# Fitting a two-helix binder to a phage terminase small subunit

A surface that mixes greasy patches with charged side chains sets a binder two tasks: cover the nonpolar parts, and give any polar group it buries a partner. Our target, the small subunit of a P27-family phage terminase, offers just such a mixture along its helices. Facing it is a 72-residue minibinder.

The target: MTPAGSFFPHPEGMSEDAAELWRHIVDAHPRGYFQAGDVPLLRAYCEEYARRNRAERMLAEQGEVIETASGAVKRNPWHEVLVNSNSSLSQLATKLRLCVNSRINAKAAGKDDEKPKSKRSGLMFGA

The starting binder: SDEEDEDEEELEELLEEAVERWENLHNQFEEAVFNNGADSEEAKRLYRMVRESLSEILRRAEELSEREKRRQ

Predicted structure:
């Protein structure tokens, strides 16, 4: 029997928004799904997701296009943050899923867990 | 072996360090975008460094994952 309090906490130094996302993601998966080796990738994913959300809010408030002090029109800098964060999120999510799934598949013979025979349908990182 | 266990711990530490470096570069990139503009030389340089640091994270994560598979 596993001792009480066996949680998978986020590392120190995460932004509050990222830490909240971390907890939601961990809570959405069985205990033991994530292990110590997954911590850096999950941290990076959560921080990038929080960063993307911030960029989306700022763009919604300010608009895609802004006016410079000279009166010229330029693209909102938050757009560049959004584009970069979307690209990084895709790569981080894919790598994390592959690493975790590779570990799960290697252990399948000795586990109690039941796996669907068909395609997986769950979103691992939807918030 | 004991050497493989130590190597795995080192890979974990290197991955953690790579993520921290990536976070710091991301903060510098965002600051450069807001202060100097996305088309500034500094923002372009930092963007390349962010992309390179992400590639390092992904590579080190694969190395760690492969080491964990060999242990099984």
């Amino acid at each position: 029997m596993t001792p009480a309090g066996s949680f998978f906490p986020h590392p120190e130094g995460m932004s509050e928004d990222a830490a909240e996302l971390w907890r939601h993601i961990v809570d959405a998966h069985p205990r033991g799904y994530f292990q110590a080796g997954d911590v850096p990738l999950l941290r990076a994913y959560c921080e990038e997701y929080a960063r993307r959300n911030r960029a989306e809010r700022m763009l919604a408030e300010q608009g895609e296009v802004i006016e410079t002090a000279s009166g010229a029109v330029k693209r909102n800098p938050w757009h560049e943050v959004l584009v970069n964060s979307n690209s990084s999120l895709s790569q981080l999510a894919t790598k994390l899923r592959l690493c975790v799934n590779s570990r799960i598949n290697a252990k399948a013979a000795g586990k109690d867990d039941e796996k669907p025979k068909s395609k997986r349908s769950g979103l691992m990182f939807g918030a | 072996s004991d050497e493989e266990d130590e190597d795995e711990e080192e890979l974990e530490e290197l991955l953690e360090e790579a993520v921290e470096r990536w976070e710091n570069l991301h903060n510098q990139f965002e600051e450069a975008v807001f202060n100097n503009g996305a088309d500034s030389e500094e923002a372009k340089r930092l963007y390349r460094m962010v992309r390179e640091s992400l590639s390092e994270i992904l590579r080190r994560a694969e190395e760690l994952s492969e080491r964990e598979k060999r242990r099984q």

All structures and outcomes here come from computed predictions, with no affinity measured. Each candidate makes one or more swaps in the binder and is compared with the baseline, the best design so far.

## Around the target's Gly37, Pro40 and Lys95

Leu64, on the binder's second helix, rests against the target's Gly37. Does Leu64Phe make a stronger binder, a weaker one, or neither? A much weaker one is predicted, with no reliable docked arrangement. A large, rigid ring may be hard to fit this close to the target's backbone.

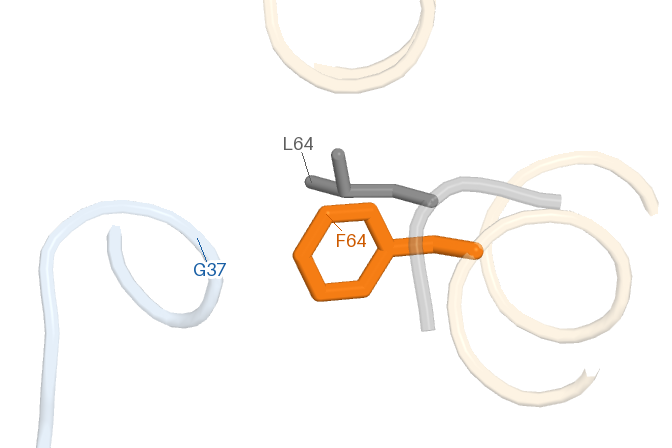
Leu64Phe beside Gly37, with the old side chain gray, the new one orange and target residues blue. Each close-up shows one of several predicted models, with close polar atoms joined by dashes; some don't hold up in repeat predictions, and the text doesn't count them.

On the same helix, Glu62 forms a salt bridge with the target's Lys95. Which way does affinity move with Glu62Leu? Sharply downward in the prediction, and the binder's placement becomes uncertain. Leucine can neither pair with a charge nor accept a hydrogen bond, so the lysine probably loses a useful partner.

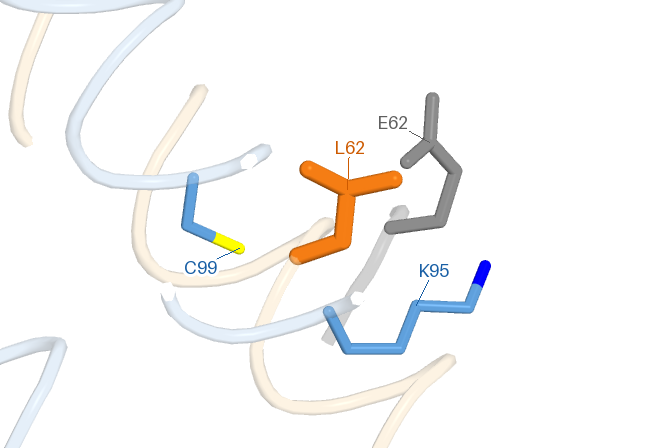
Glu62Leu with the target's Lys95 and Cys99.

On the first helix, Leu15 and Val33 cover the target's Pro40 and Pro77, respectively. Say we make Leu15Lys and Val33Asn together: gain, loss, or no real change? A large predicted loss, with no convincing complex. Both swaps put polar groups against nonpolar proline rings, though either could be responsible.

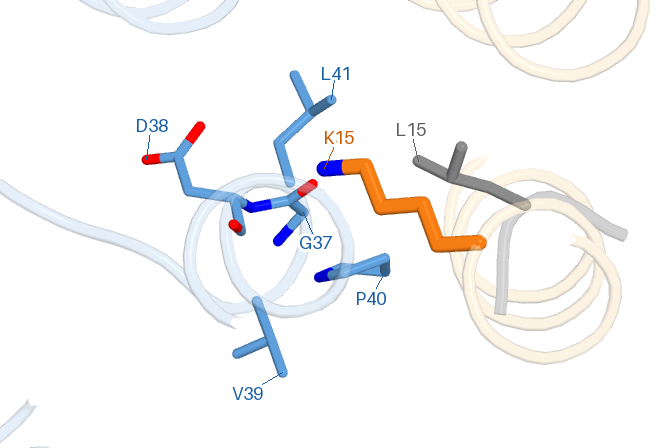
Leu15Lys overlaid on the earlier pose, near the target's Gly37, Pro40 and Leu41.

Leu58, on the second helix, lies against the target's Gln91 and Lys95. With Leu58Glu, is binding tightened or loosened? Greatly loosened, by the look of the model, which settles on no dependable pose. An acid near lysine sounds attractive, but this position probably needs to cover the lysine's hydrocarbon stem.

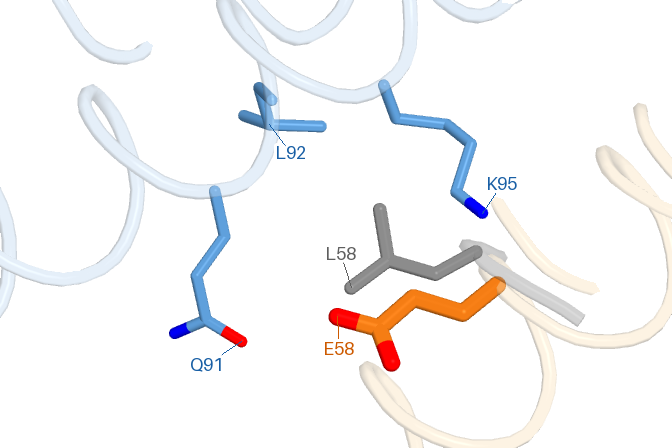
Leu58Glu overlaid on the earlier pose, with the target's Gln91, Leu92 and Lys95.

Phe34 touches the target's Pro77 and Trp78, while Ala61 sits against its Leu41 and Lys95. Is the binder stronger, weaker or unchanged with Phe34Tyr and Ala61Leu? Far weaker, the prediction says, and again the docking is unclear. Leucine might overfill the alanine's space, or the added hydroxyl might be unwelcome; this candidate cannot separate the two.

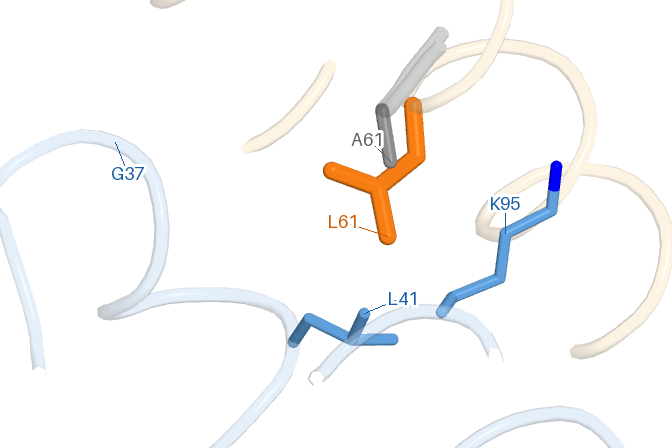
Ala61Leu among the target's Gly37, Leu41 and Lys95.

## Along the first helix and its neighbors

His26 hydrogen-bonds to the target's Glu48 and Asn84 and leans on its Arg51. In which direction does His26Gln take affinity? Steeply upward, as predicted, and this becomes the baseline. Glutamine keeps both bonding partners and leaves the arginine, while the binder's Phe29 and Val33 gain contacts with the target's Asn84 and Glu80. A flexible side chain may reach the same partners more comfortably than a ring, letting the helix settle.

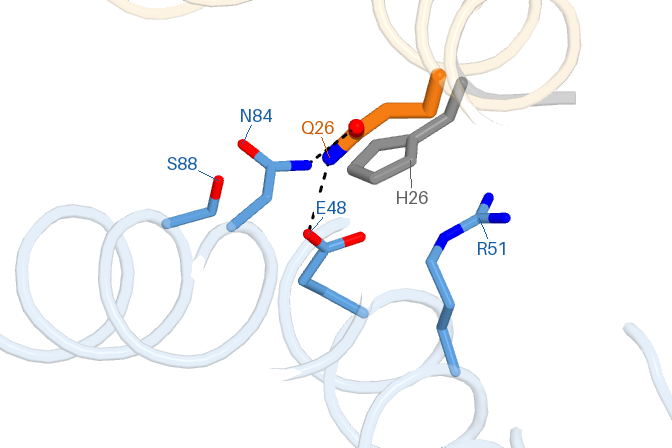
His26Gln with the target's Glu48, Arg51, Asn84 and Ser88.

Glu12 only grazes the target's Gly37 and Pro40, and Phe34 still sits on its Pro77 and Trp78. Suppose we introduce Glu12Tyr and Phe34Ile: do we gain, lose, or stay level? We gain in predicted binding, and both swaps carry forward.

Tyrosine now lies against the glycine and proline, and isoleucine keeps the phenylalanine's partners. The binder's Trp22 and Gln26 also reach the target's Ser88, though a few contacts elsewhere lapse. A ring covering proline is a plausible benefit, but neither swap can claim the credit alone.

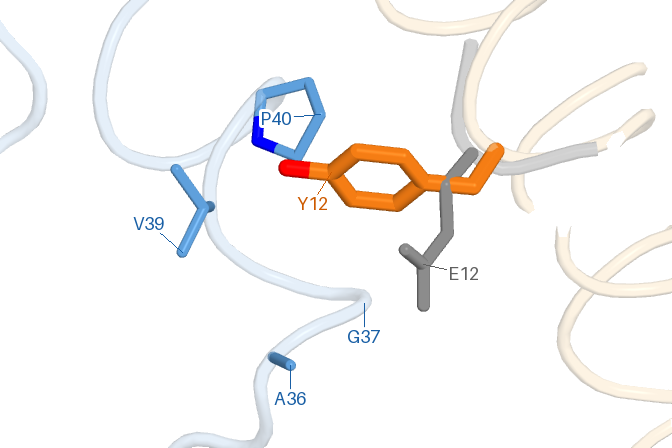
Glu12Tyr beside the target's Ala36, Gly37, Val39 and Pro40.

Glu30 forms salt bridges with the target's Arg51 and Arg54 and touches its Trp78 and Val81; Ile57, on the second helix, meets the target's Leu41. Do Glu30Phe and Ile57Tyr tighten or loosen binding? They loosen it in the model, and the binder docks differently. Phe30 now meets the target's Ile25, Tyr45 and Leu96, and Tyr57 its Pro30. Losing the salt bridges may unseat the original pose, although the tyrosine could contribute.

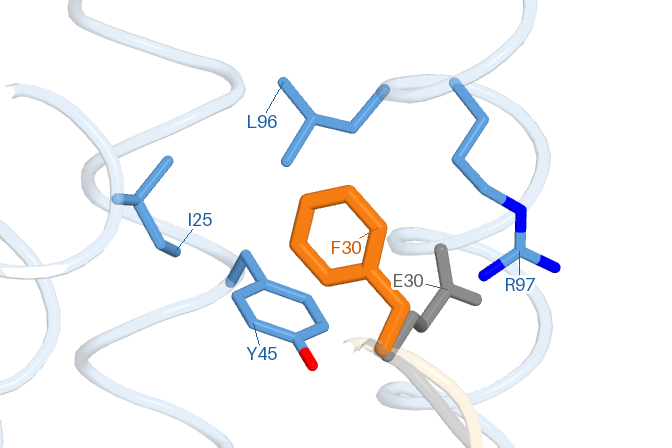
Glu30Phe with the old binder laid onto the new pose, near the target's Ile25, Tyr45 and Leu96.

Leu54, on the second helix, nestles against the target's Ser88, Gln91 and Leu92. Where does Leu54Phe belong: stronger, weaker, or no change? No appreciable change is predicted, so leucine stays. The ring touches the same residues, while the binder's Gln26 and Ile57 lose their contacts with the target's Ser88 and Leu41. There seems to be room for bulk here, but no reward.

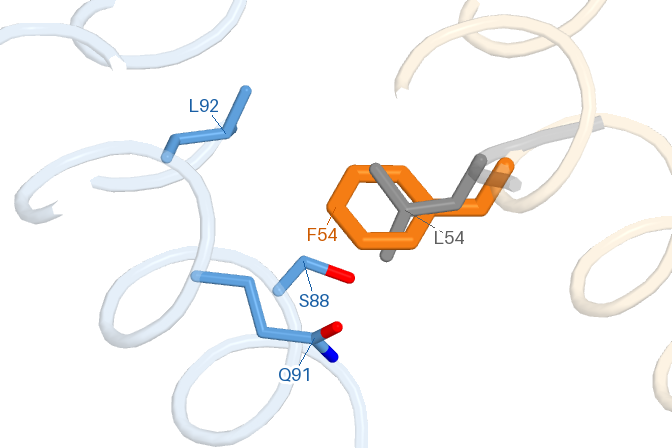
Leu54Phe against the target's Ser88, Gln91 and Leu92.

Gln26 hydrogen-bonds to the target's Glu48, Asn84 and Ser88. Where does affinity go with Gln26Lys? Essentially nowhere in the prediction, and glutamine remains. Lysine makes a salt bridge with the glutamate and keeps the other hydrogen bonds, but also lies against the target's positive Arg51, which may offset the benefit. Either flexible hydrogen-bond donor appears to serve.

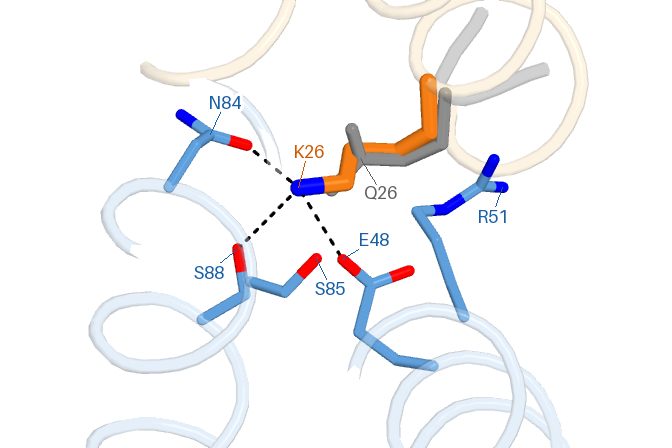
Gln26Lys with the target's Glu48, Arg51, Asn84 and Ser88.

Tyr12 covers the target's Gly37 and Pro40. Say we remove its hydroxyl with Tyr12Phe: gain, loss, or neither? Neither, as modelled, so the baseline keeps tyrosine. Phenylalanine covers the same residues, suggesting that the ring makes the contact and the hydroxyl adds little.

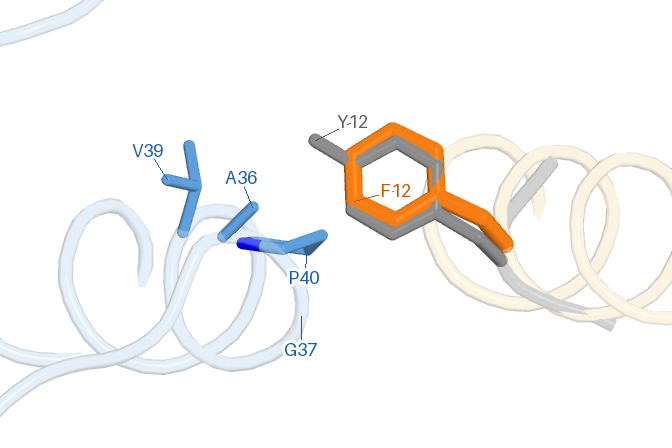
Tyr12Phe beside the target's Gly37 and Pro40.

Glu30 pairs with the target's Arg51 and Arg54, next to its Trp78 and Val81. Is binding tighter or looser with Glu30Trp? Much looser, by the look of the prediction. Tryptophan touches all these residues but cannot form salt bridges, and the binder's Trp22, Gln26 and Ile34 each lose some packing. This single swap suggests that the arginines favor a compact negative partner over a large ring, consistent with the earlier phenylalanine result.

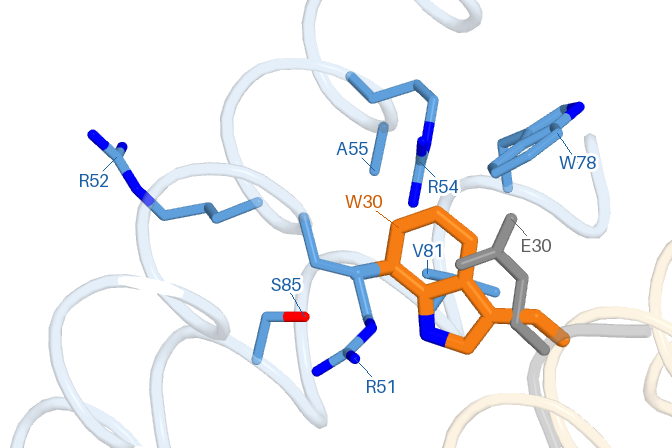
Glu30Trp among the target's Arg51, Arg54, Trp78 and Val81.

## Around the target's Lys95, Arg51 and Gly37

Glu62 still has its salt bridge to the target's Lys95. Is Glu62Gln stronger, weaker, or about the same? About the same in predicted binding, and glutamate stays. Glutamine rests against the lysine and hydrogen-bonds to it. Set beside the leucine result, this suggests that a polar partner matters here more than a full charge.

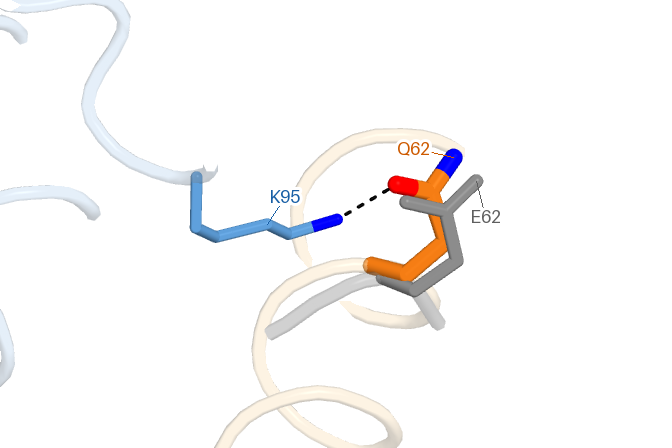
Glu62Gln with the target's Lys95.

Asn27, on the first helix, hydrogen-bonds to the target's Arg51, and Leu64 touches its Gly37. Which way do Asn27Gln and Leu64Ala move affinity? Downward, in the prediction. The longer glutamine only brushes the arginine, alanine makes no lasting contact, and the binder's Trp22 and Gln26 lose their hold on the target's Ser88. Either swap could account for the drop.

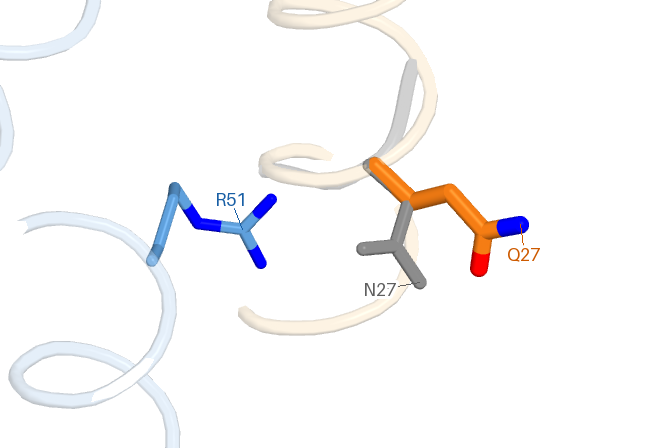
Asn27Gln next to the target's Arg51.

Leu64 remains against the target's Gly37. Suppose we make Leu64His: gain, loss, or no real change? No real change is predicted, so leucine is retained. Histidine makes only glancing contact, and the binder's Ile57 leaves the target's Leu41. Close packing at position 64 therefore seems dispensable. Phenylalanine's penalty may reflect its greater size or the earlier baseline; the contacts do not say.

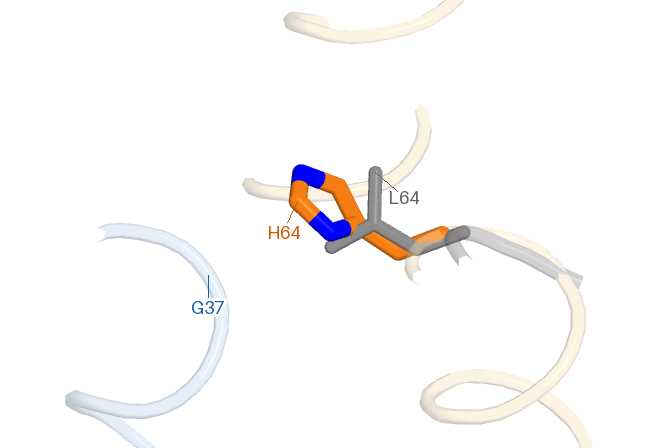
Leu64His beside the target's Gly37.

## Around the target's Glu47, Glu48 and Glu80

In the current baseline, the first helix's Glu23 forms a salt bridge with the target's Arg43. Does Glu23Leu tighten or loosen binding? It tightens it, by the look of the model, and leucine joins the baseline.

The new side chain rests on the target's Glu47. The binder's Val19 regains the target's Ala44, while Ile57 loses its Leu41 contact. Glu23 sat close to the like-charged Glu47 in the starting design, so trading that repulsion for packing may outweigh the lost salt bridge.

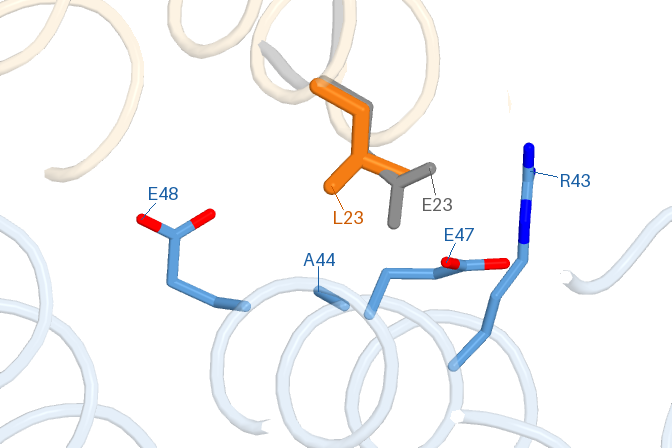
Glu23Leu with the target's Arg43, Ala44, Glu47 and Glu48.

Ala38, in the loop between the binder's helices, touches the target's Glu80. Does Ala38Pro count as stronger, weaker, or unchanged? Roughly unchanged in the prediction, so alanine stays. Proline keeps the contact, although the binder's Tyr47 and Arg51 let go of the target's Asn84 and Ser87. Stiffening this loop brings no evident advantage.

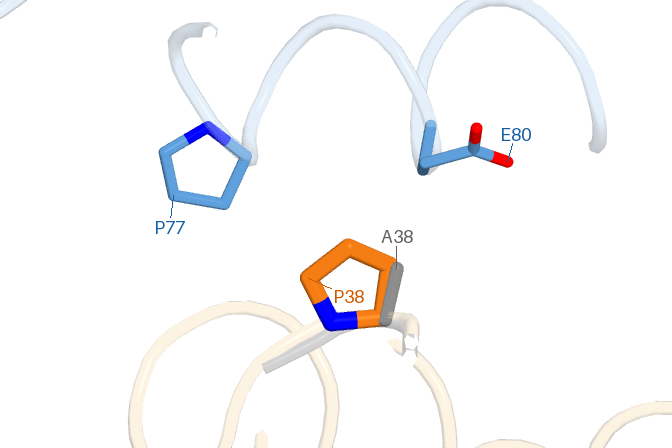
Ala38Pro near the target's Pro77 and Glu80.

Trp22, on the first helix, spans the target's Ala44, Glu48, Ser88 and Leu92. In which direction does affinity move with Trp22Phe? Predicted affinity stays about where it is, and tryptophan is kept. The smaller ring retains only Glu48, but the binder's Leu23 picks up the target's Arg43 and Ala44, which may compensate.

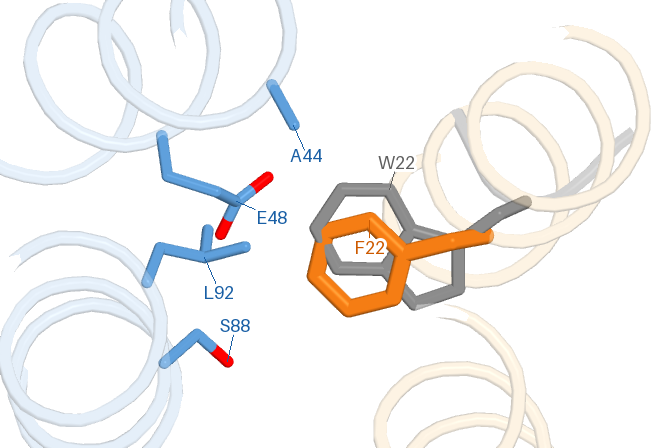
Trp22Phe with the target's Ala44, Glu48, Ser88 and Leu92.

## The interface as a whole

The best design combines Glu12Tyr, Glu23Leu, His26Gln and Phe34Ile. It has a confidently modelled interface and is predicted to bind far better than the start.

Its sequence: SDEEDEDEEELYELLEEAVERWLNLQNQFEEAVINNGADSEEAKRLYRMVRESLSEILRRAEELSEREKRRQ

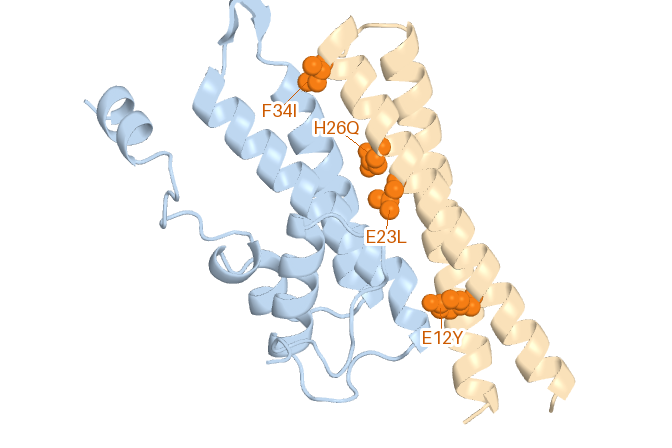
The final complex, with the target pale blue, the binder pale orange and side chains that differ from the start as orange spheres.

The predictions favor a polar center flanked by nonpolar packing. At the center, binder position 26 suits a flexible donor, glutamine or lysine, for the target's Glu48, Asn84 and Ser88. Position 30 suits glutamate facing the target's Arg51 and Arg54, with the binder's Asn27 alongside. Farther out, position 62 needs a hydrogen-bond acceptor, charged or neutral, for the target's Lys95.

For packing, the favored design covers the target's Pro40 with an aromatic ring at position 12 and leucine at 15, and its Pro77 with Val33 and Ile34, though these choices rest largely on paired swaps. Leucine suits positions 23 and 58, position 22 accepts either tryptophan or phenylalanine, and 54 either leucine or phenylalanine.

The predictions argue against acids at 23 and 58, large rings at 30, leucine at 62 and, on the starting design at least, phenylalanine at 64. A nearby opposite charge is not enough reason to add a charged residue: what the side chain covers, and which other charges surround it, appear to matter too.